Editing a minibinder against the bacterial ribonuclease P protein

The target is the protein component of bacterial ribonuclease P.

Target sequence: MIHVGERVRYFFRKENRVKRRADFLDAYAHGKSYRRRGVHVFIRERESPDLPTRLGITVTRKVGRAVVRNRLKRVVREVFRLALPRLKSGFTVIVNVGPAATQMTFHELQAELHSVWTQARIWKDDDSAEN

Starting binder sequence: MTVEELLEKYSPDTIELLIAMYLAMNGLREEDYSEEELLEMVAKYLASEYEVEFYDEEGEEYFQ

Modelled complex:
């Protein structure tokens, strides 16, 4: 398949990029905003609740050098991946990473993001005894 | 950066995304501004933020 031709590979990549750009645009234009230390999160319902919940990450270069930005991307992705089995489907989640995040540990960033998931009511189990 | 520099550096699709992000971050509505005002706002923002990068859950950068 991948060896059918570069046009086929380019076509699939271009379609994927158009769809993912639309996800970012929709979340920014119509999503709900949640501000936390180090992160600004936007959450939008997808067109169907059966679609998988997806993550987007936005980082400015002012945040730091590449190694710092890559660490923060990895932390946000890992926090999301660890929570995903317990999150509702059907959402687009965009995490804007700000400079304050550079001063935060994994667990601090996780706590902030989990606080957003709770406020946005995207946990599958809202009746947790942890209330 | 200037608006001219912004338009030379980024594709129209990327500029649309940057505008949407800027408006959302500041609680602003697109209908309240002209295209020229939006471009000036984003160009000024990027002067202080340098560049913005967008990634998916797999770490692929999809927009330039």
């Amino acid at each position: 398949m991948i060896h059918v031709g570069e046009r086929v590979r380019y076509f699939f990549r271009k379609e994927n990029r158009v769809k993912r750009r639309a996800d970012f645009l929709d979340a920014y234009a119509h999503g709900k905003s949640y501000r936390r230390r180090g992160v600004h999160v936007f959450i939008r319902e997808r067109e169907s609740p059966d679609l998988p919940t997806r993550l987007g990450i936005t980082v400015t270069r002012k945040v730091g050098r590449a190694v710092v930005r890559n660490r923060l991307k990895r932390v946000v992705r890992e926090v999301f991946r660890l929570a995903l089995p317990r999150l509702k489907s059907g959402f687009t989640v965009i995490v804007n990473v700000g400079p304050a995040a550079t001063q935060m540990t994994f667990h601090e960033l996780q706590a902030e993001l989990h606080s957003v998931w709770t406020q946005a009511r995207i946990w599958k189990d809202d009746d947790s005894a942890e209330n | 950066m200037t608006v001219e520099e912004l338009l030379e550096k980024y594709s129209p699709d990327t500029i649309e995304l940057l505008i949407a992000m800027y408006l959302a971050m500041n609680g602003l509505r697109e209908e309240d501004y002209s295209e020229e005002e939006l471009l000036e706002m984003v160009a000024k923002y990027l002067a202080s933020e340098y560049e913005v990068e967008f990634y998916d859950e797999e770490g692929e950068e999809y927009f330039q």

All structures and outcomes here are computed rather than measured, with each effect judged by comparing predicted interfaces.

Q: What happens when the binder has arginine in place of Glu16, aspartate in place of Glu58 and tyrosine in place of Phe63?

A: Predicted binding is weaker, so the starting design remains the baseline. Glu16, in the second helix, forms a salt bridge with target Arg21, which Phe63 also touches. Arginine could turn that attraction into repulsion, but the variant cannot be placed reliably, so its contacts are unknown.

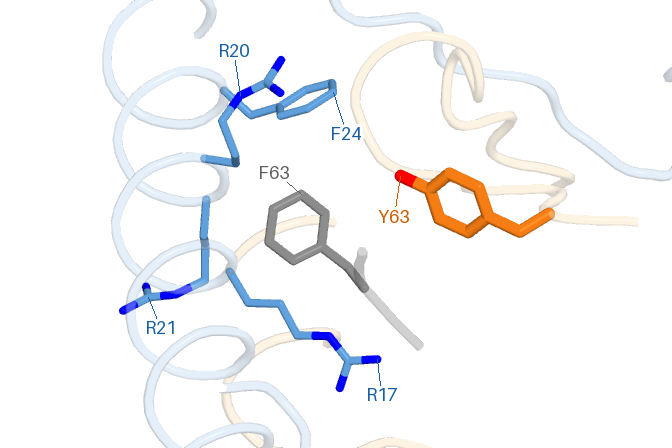
Tyrosine (orange) in place of Phe63 (gray) is overlaid on the baseline pose beside target Arg20, Arg21 and Phe24 (blue). Here and below, any dashes link polar atoms that lie close in one sampled model; a bond that most other predictions lack is treated as absent in the text.

Q: What about serine in place of Asp13, tryptophan in place of Glu51 and proline in place of Glu61?

A: These edits are predicted to destabilize the complex and are dropped. The binder's loop residue Glu51 holds target Arg61 through both backbone and charge. Tryptophan cannot supply the charge, which may be one reason no clear binding arrangement emerges.

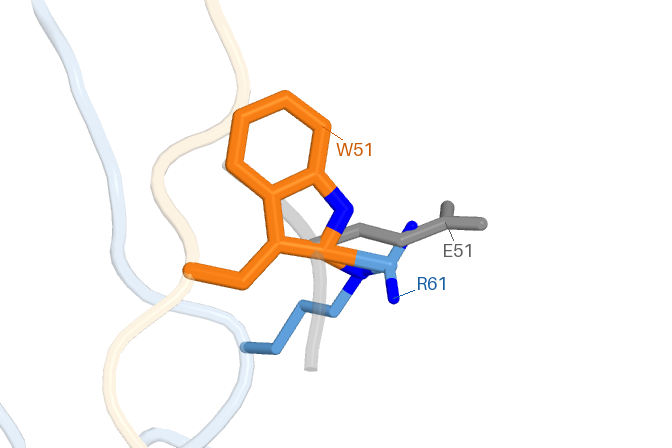
Tryptophan in place of Glu51 appears with target Arg61.

Q: How does the binder fare with glutamine in place of Leu17, tyrosine in place of Glu51, valine in place of Glu53 and glutamine in place of Glu58?

A: Predicted binding is far weaker, and the baseline stands. Leu17 rests against target Phe24, Leu25 and Tyr28, while Glu51 and Glu53 both pair with target Arg61, and Glu53 also with Arg69. The variant has no dependable pose, plausibly because it gives up hydrophobic packing and salt bridges together.

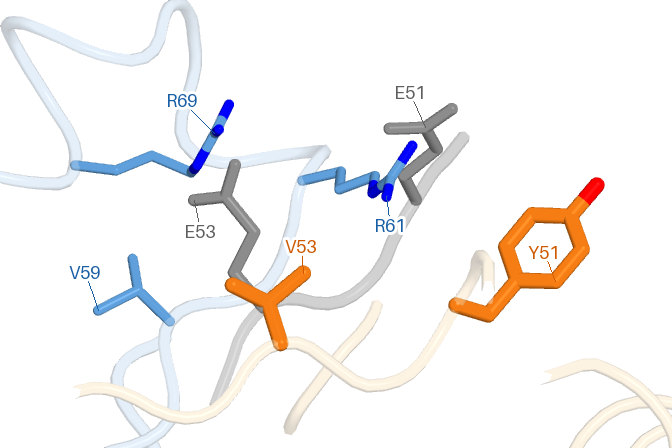
Valine in place of Glu53 and tyrosine in place of Glu51 appear with target Val59, Arg61 and Arg69.

Q: What follows from arginine in place of Tyr45, isoleucine in place of Glu49 and asparagine in place of Glu57?

A: The set is predicted to destabilize the complex greatly and is discarded. In the baseline, Glu49 pairs with target Lys62 and Glu57 with target Arg20. Removing two acids while adding a base may suit this positive surface poorly, though the new contacts are too uncertain to tell.

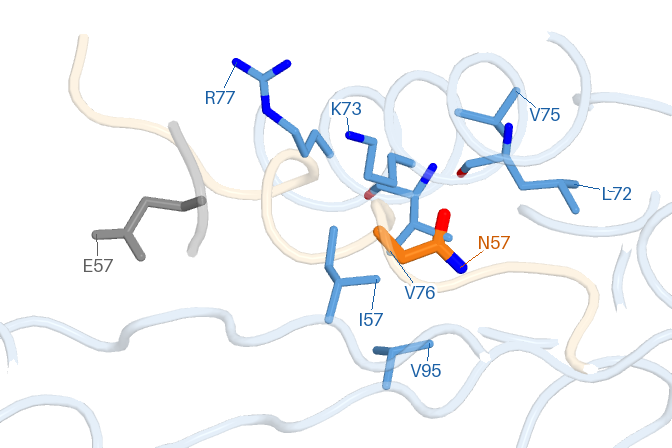
Asparagine in place of Glu57 is overlaid on the baseline pose near target Ile57, Lys73 and Arg77.

Q: And leucine in place of Asp13, glycine in place of Glu49 and proline in place of Val52?

A: Predicted binding is stronger, and all three enter the baseline. Leu13 lies against target Arg21, as aspartate did. Gly49 gives up the side-chain contacts with target Thr60 and Lys62 but bonds to the backbones of Arg61 and Lys62. Pro52, like valine, only grazes the target's strand.

Elsewhere, binder Met25 gains packing against target His40, Phe42 and Asn96, while Glu16 loses its salt bridge to target Arg21 and Glu53 its bridge to Arg61. Flexible glycine and rigid proline may help the backbone settle differently, but no edit can take the credit alone.

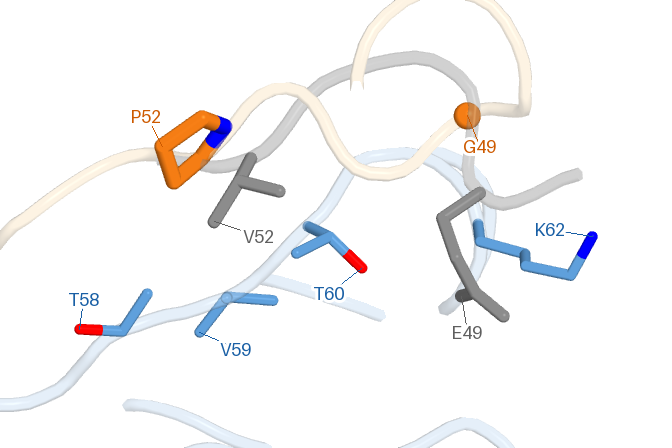
Glycine in place of Glu49 and proline in place of Val52 appear with target Thr58, Val59, Thr60 and Lys62.

Q: What do aspartate in place of Glu53 and leucine in place of Phe54 do in the binder's strand?

A: They weaken predicted binding and are not kept. Asp53 retains the bonds to target Val59 and Arg69 and adds a salt bridge to Lys73. Leu54, however, loses phenylalanine's packing against target Phe24 and Thr58. The added polar contacts apparently cannot make up for the missing ring.

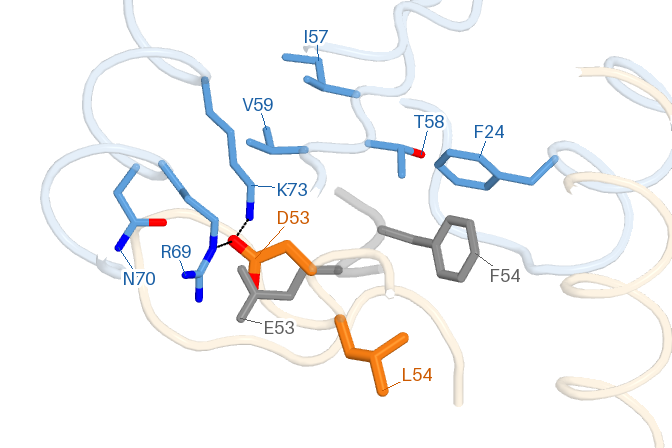
Aspartate in place of Glu53 and leucine in place of Phe54 appear with target Phe24, Thr58, Arg69 and Lys73.

Q: What comes of phenylalanine in place of Glu16 and lysine in place of Glu51?

A: Much weaker predicted binding leaves the baseline unchanged. Glu16 touches target Leu25, and Glu51 pairs with target Arg61. Lysine would bring a like charge to that arginine, a possible reason the variant finds no convincing fit.

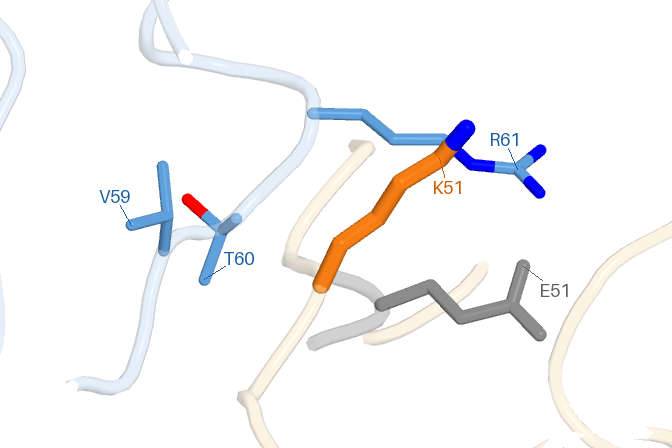
Lysine in place of Glu51 is overlaid on the baseline pose beside target Val59, Thr60 and Arg61.

Q: Suppose the binder takes phenylalanine in place of Leu13, leucine in place of Tyr50, alanine in place of Glu53 and methionine in place of Phe54?

A: This round is predicted to destabilize the complex severely and is set aside. It removes the acid facing target Arg69, along with the rings that meet target Thr60 and Lys62 (Tyr50) and target Phe24 and Thr58 (Phe54). Any of these losses could matter, and the new pose is unresolved.

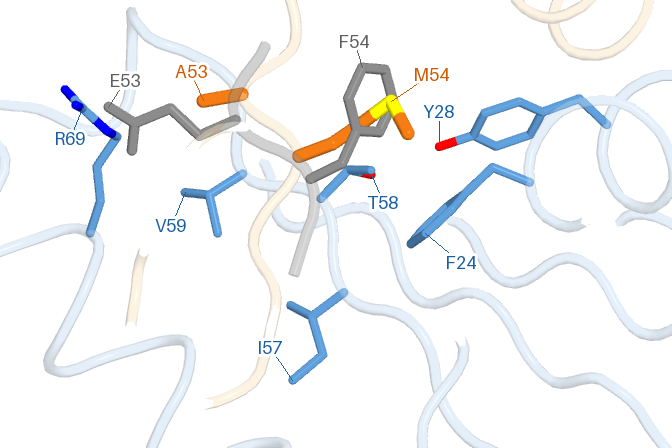
Alanine in place of Glu53 and methionine in place of Phe54 appear with target Phe24, Thr58 and Arg69.

Q: In the binder's fourth helix, what is the effect of valine in place of Gly59 and arginine in place of Phe63?

A: The pair is predicted to stabilize the complex and is carried forward. Gly59 was brushing target Arg77 and Phe63 leaning on target Arg21, yet neither replacement makes a lasting contact. The binder shifts on the target, and the contacts at these positions do not explain the gain.

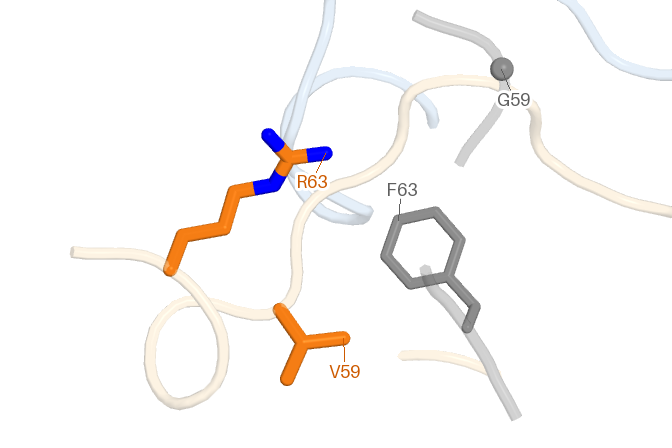
Arginine in place of Phe63 and valine in place of Gly59 are shown with the old binder overlaid on the new pose.

Q: What does glutamate in place of Pro52 do by itself?

A: Predicted binding becomes far weaker, so proline stays. Pro52 only skims target Thr58, Val59 and Thr60, yet with glutamate the binder has no reliable placement. Since valine was also tolerated, this position may need a compact, uncharged residue to keep the two strands aligned.

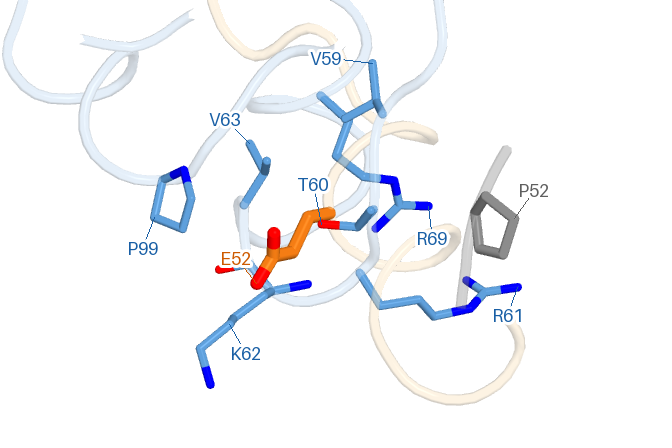
Glutamate in place of Pro52 is overlaid on the baseline pose near target Val59, Thr60, Arg61 and Arg69.

Q: How about tryptophan in place of both Glu16 and Gly49?

A: A large destabilization is predicted, and neither edit is retained. Glu16 touches target Leu25, while Gly49 bonds to the backbone of target Lys62. Bulky rings could crowd either site, although there is no trustworthy pose to show it.

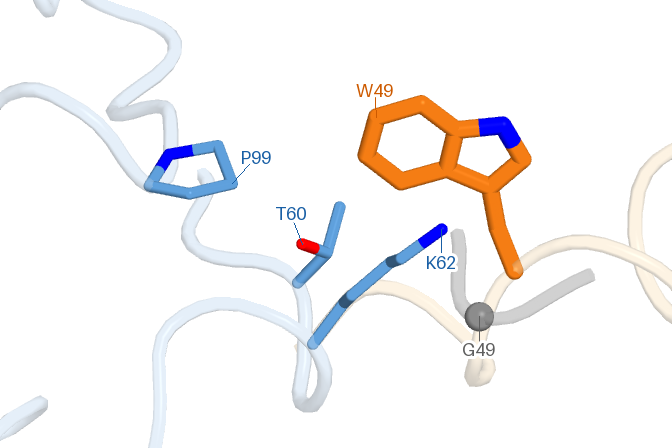
Tryptophan in place of Gly49 appears with target Thr60, Lys62 and Pro99.

Q: What does aspartate in place of Tyr55 do by itself?

A: It strengthens predicted binding and joins the baseline. This loop position keeps its backbone bond to target Ile57 and its packing against Ile57 and Lys73, and now forms salt bridges with target Arg17 and Arg77. Binder Glu57 also gains a backbone bond to target Lys19. A small acid seems to suit these basic surroundings better than a neutral ring.

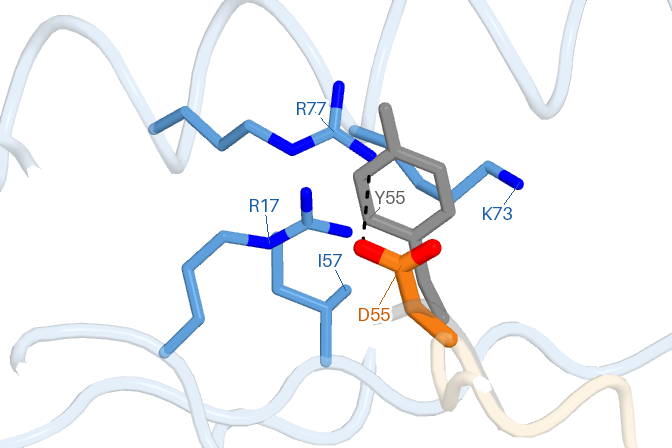
Aspartate in place of Tyr55 appears with target Arg17, Ile57, Lys73 and Arg77.

Q: What happens with lysine in place of Leu7, alanine in place of Ser48 and serine in place of Asp56?

A: Predicted binding is stronger, and the baseline takes all three. Position 7 makes no consistent contact, and Ala48 only brushes target Lys62, where serine had a backbone hydrogen bond. Ser56 trades a salt bridge with target Arg21 for a hydrogen bond to the backbone of target Lys19 and packing against Phe24.

Binder Leu13 and Val59 now settle against target Arg21, with Val59 also reaching Phe24. This closer packing may outweigh the loss of the previous round's links to target Arg17 and Lys19.

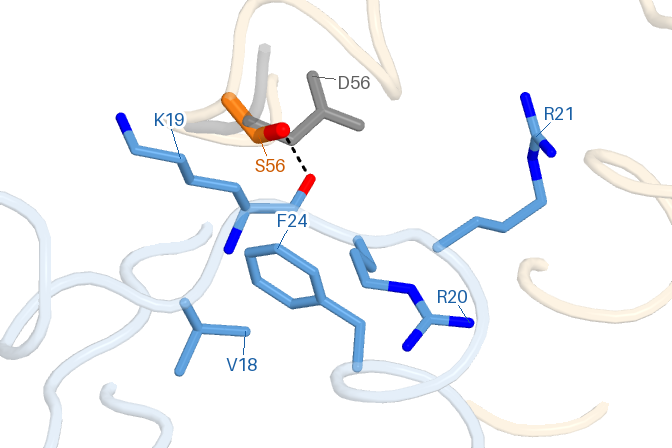
Serine in place of Asp56 appears with target Lys19, Arg21 and Phe24.

Q: What about asparagine in place of Asp32, isoleucine in place of Leu46, lysine in place of Glu61 and glutamate in place of Tyr62?

A: Together they are predicted to stabilize the complex, and they are kept. Only position 62 reaches the target, grazing Arg21 before and after. That arginine regains its salt bridge with binder Glu16 and loses a hydrogen bond with binder Thr14. The benefit may be indirect, since the edited residues' contacts do not account for it.

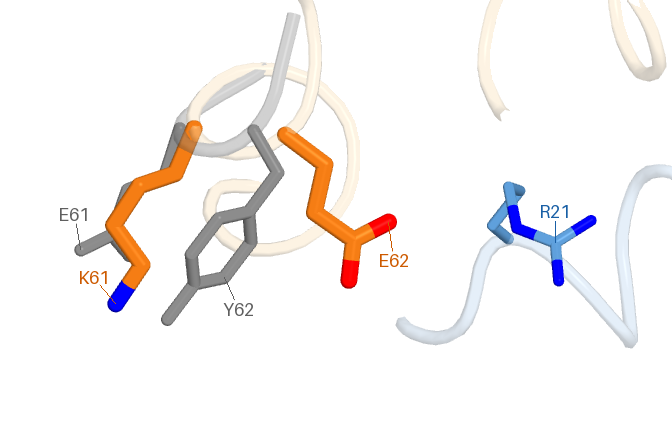
Glutamate in place of Tyr62 and lysine in place of Glu61 appear with target Arg21.

Q: How does the binder respond to isoleucine in place of Leu17, glutamine in place of Ala48 and asparagine in place of Tyr50?

A: Its predicted binding is weaker, so the baseline holds. Leu17 spans target Arg21, Phe24, Leu25 and Tyr28, whereas isoleucine reaches only Arg21, suggesting that shape matters as well as hydrophobicity. At target Lys62, position 48 loses a backbone hydrogen bond present in the baseline, and Asn50 replaces packing with a hydrogen bond.

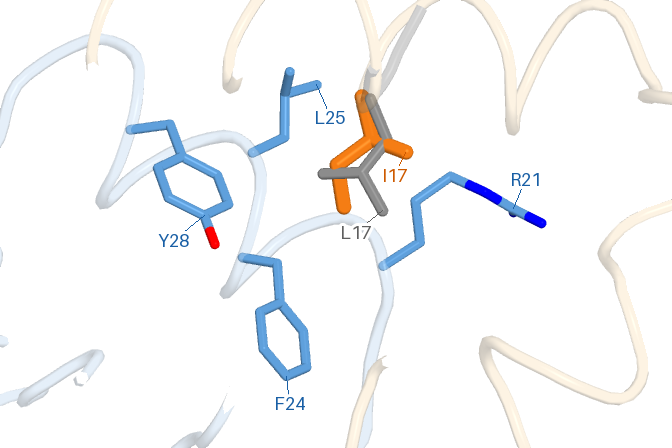
Isoleucine in place of Leu17 appears with target Arg21, Phe24, Leu25 and Tyr28.

Q: And aspartate in place of Leu13, leucine in place of Glu35, asparagine in place of Ser56 and glutamine in place of Glu62?

A: Predicted binding is much weaker, and the edits are dropped. Asp13 still meets target Arg21, Gln62 now rests on it, and position 35 stays out of contact. Asn56 keeps serine's partners and adds a bond to the backbone of target Val18. These modest changes leave the large loss unexplained.

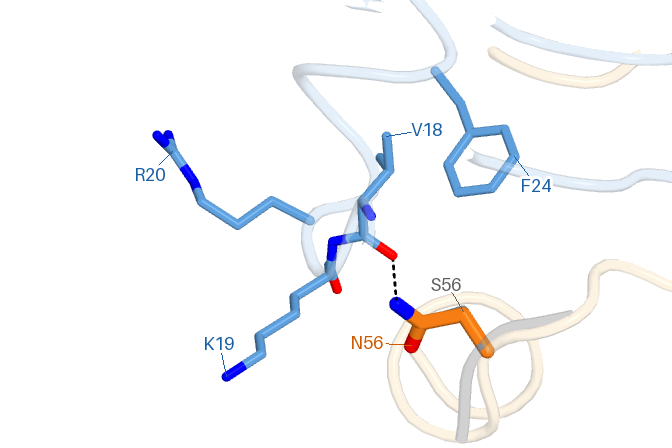
Asparagine in place of Ser56 appears with target Val18, Lys19 and Phe24.

Q: What results from serine in place of Glu16, arginine in place of Leu17 and threonine in place of Gly49?

A: They are predicted to destabilize the complex sharply and are not adopted. Serine removes the charge paired with target Arg21, arginine puts a charge at the target's hydrophobic patch around Phe24, and threonine may constrain the loop that bonds to target Thr60 and Lys62. With the pose uncertain, each is only a possible cause.

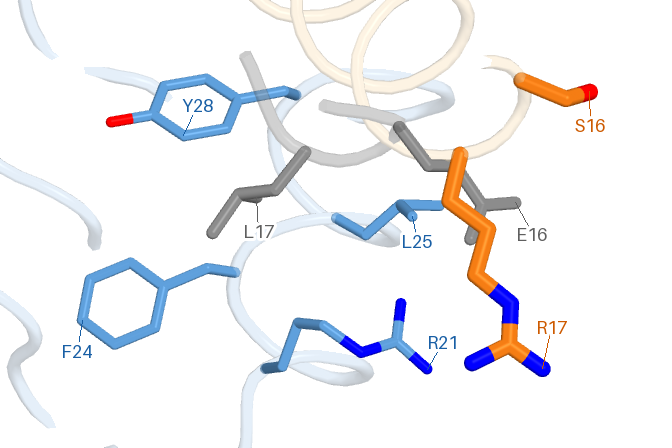
Arginine in place of Leu17 and serine in place of Glu16 are overlaid on the baseline pose beside target Arg21, Phe24, Leu25 and Tyr28.

The best design overall is the baseline from round fourteen, with a confidently modelled interface and far stronger predicted binding than the start.

Final binder sequence: MTVEELKEKYSPLTIELLIAMYLAMNGLREENYSEEELLEMVAKYIAAGYEPEFDSEEVEKERQ

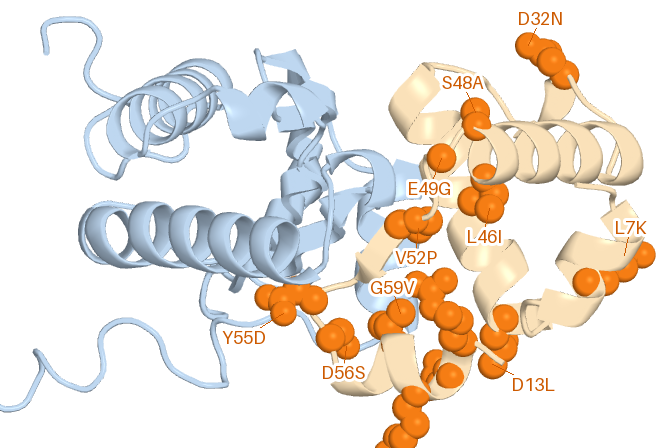
The whole final complex shows the target in pale blue and the binder in pale orange, with side chains that differ from the start as orange spheres.

The predictions favor a binder that covers the target's hydrophobic patch with well-fitted nonpolar side chains. Binder Leu17, Met21, Ala24 and Met25 spread across target Phe24, Leu25, Tyr28 and Phe42, while aromatic Phe54 and Val59 close in on target Phe24. Binder Leu13 rests on target Arg21, and small, polar Ser56 bonds to target Lys19.

They also favor backbone pairing supported by well-placed acids. Binder Gly49, Glu51, Glu53 and Asp55 bond along the target's backbone from Lys62 to Ile57. Glu51 pairs with target Arg61, Glu53 with target Arg69 and Lys73, Asp55 with target Arg77, and Glu16 with target Arg21.

Negative charge does not help everywhere, and glutamate at binder position 52 is the clearest thing to avoid. On the less direct evidence of combined edits, the predictions also disfavor removing the acids at 16, 51 and 53, replacing Leu17 or Phe54, and putting a bulky or branched side chain at 49.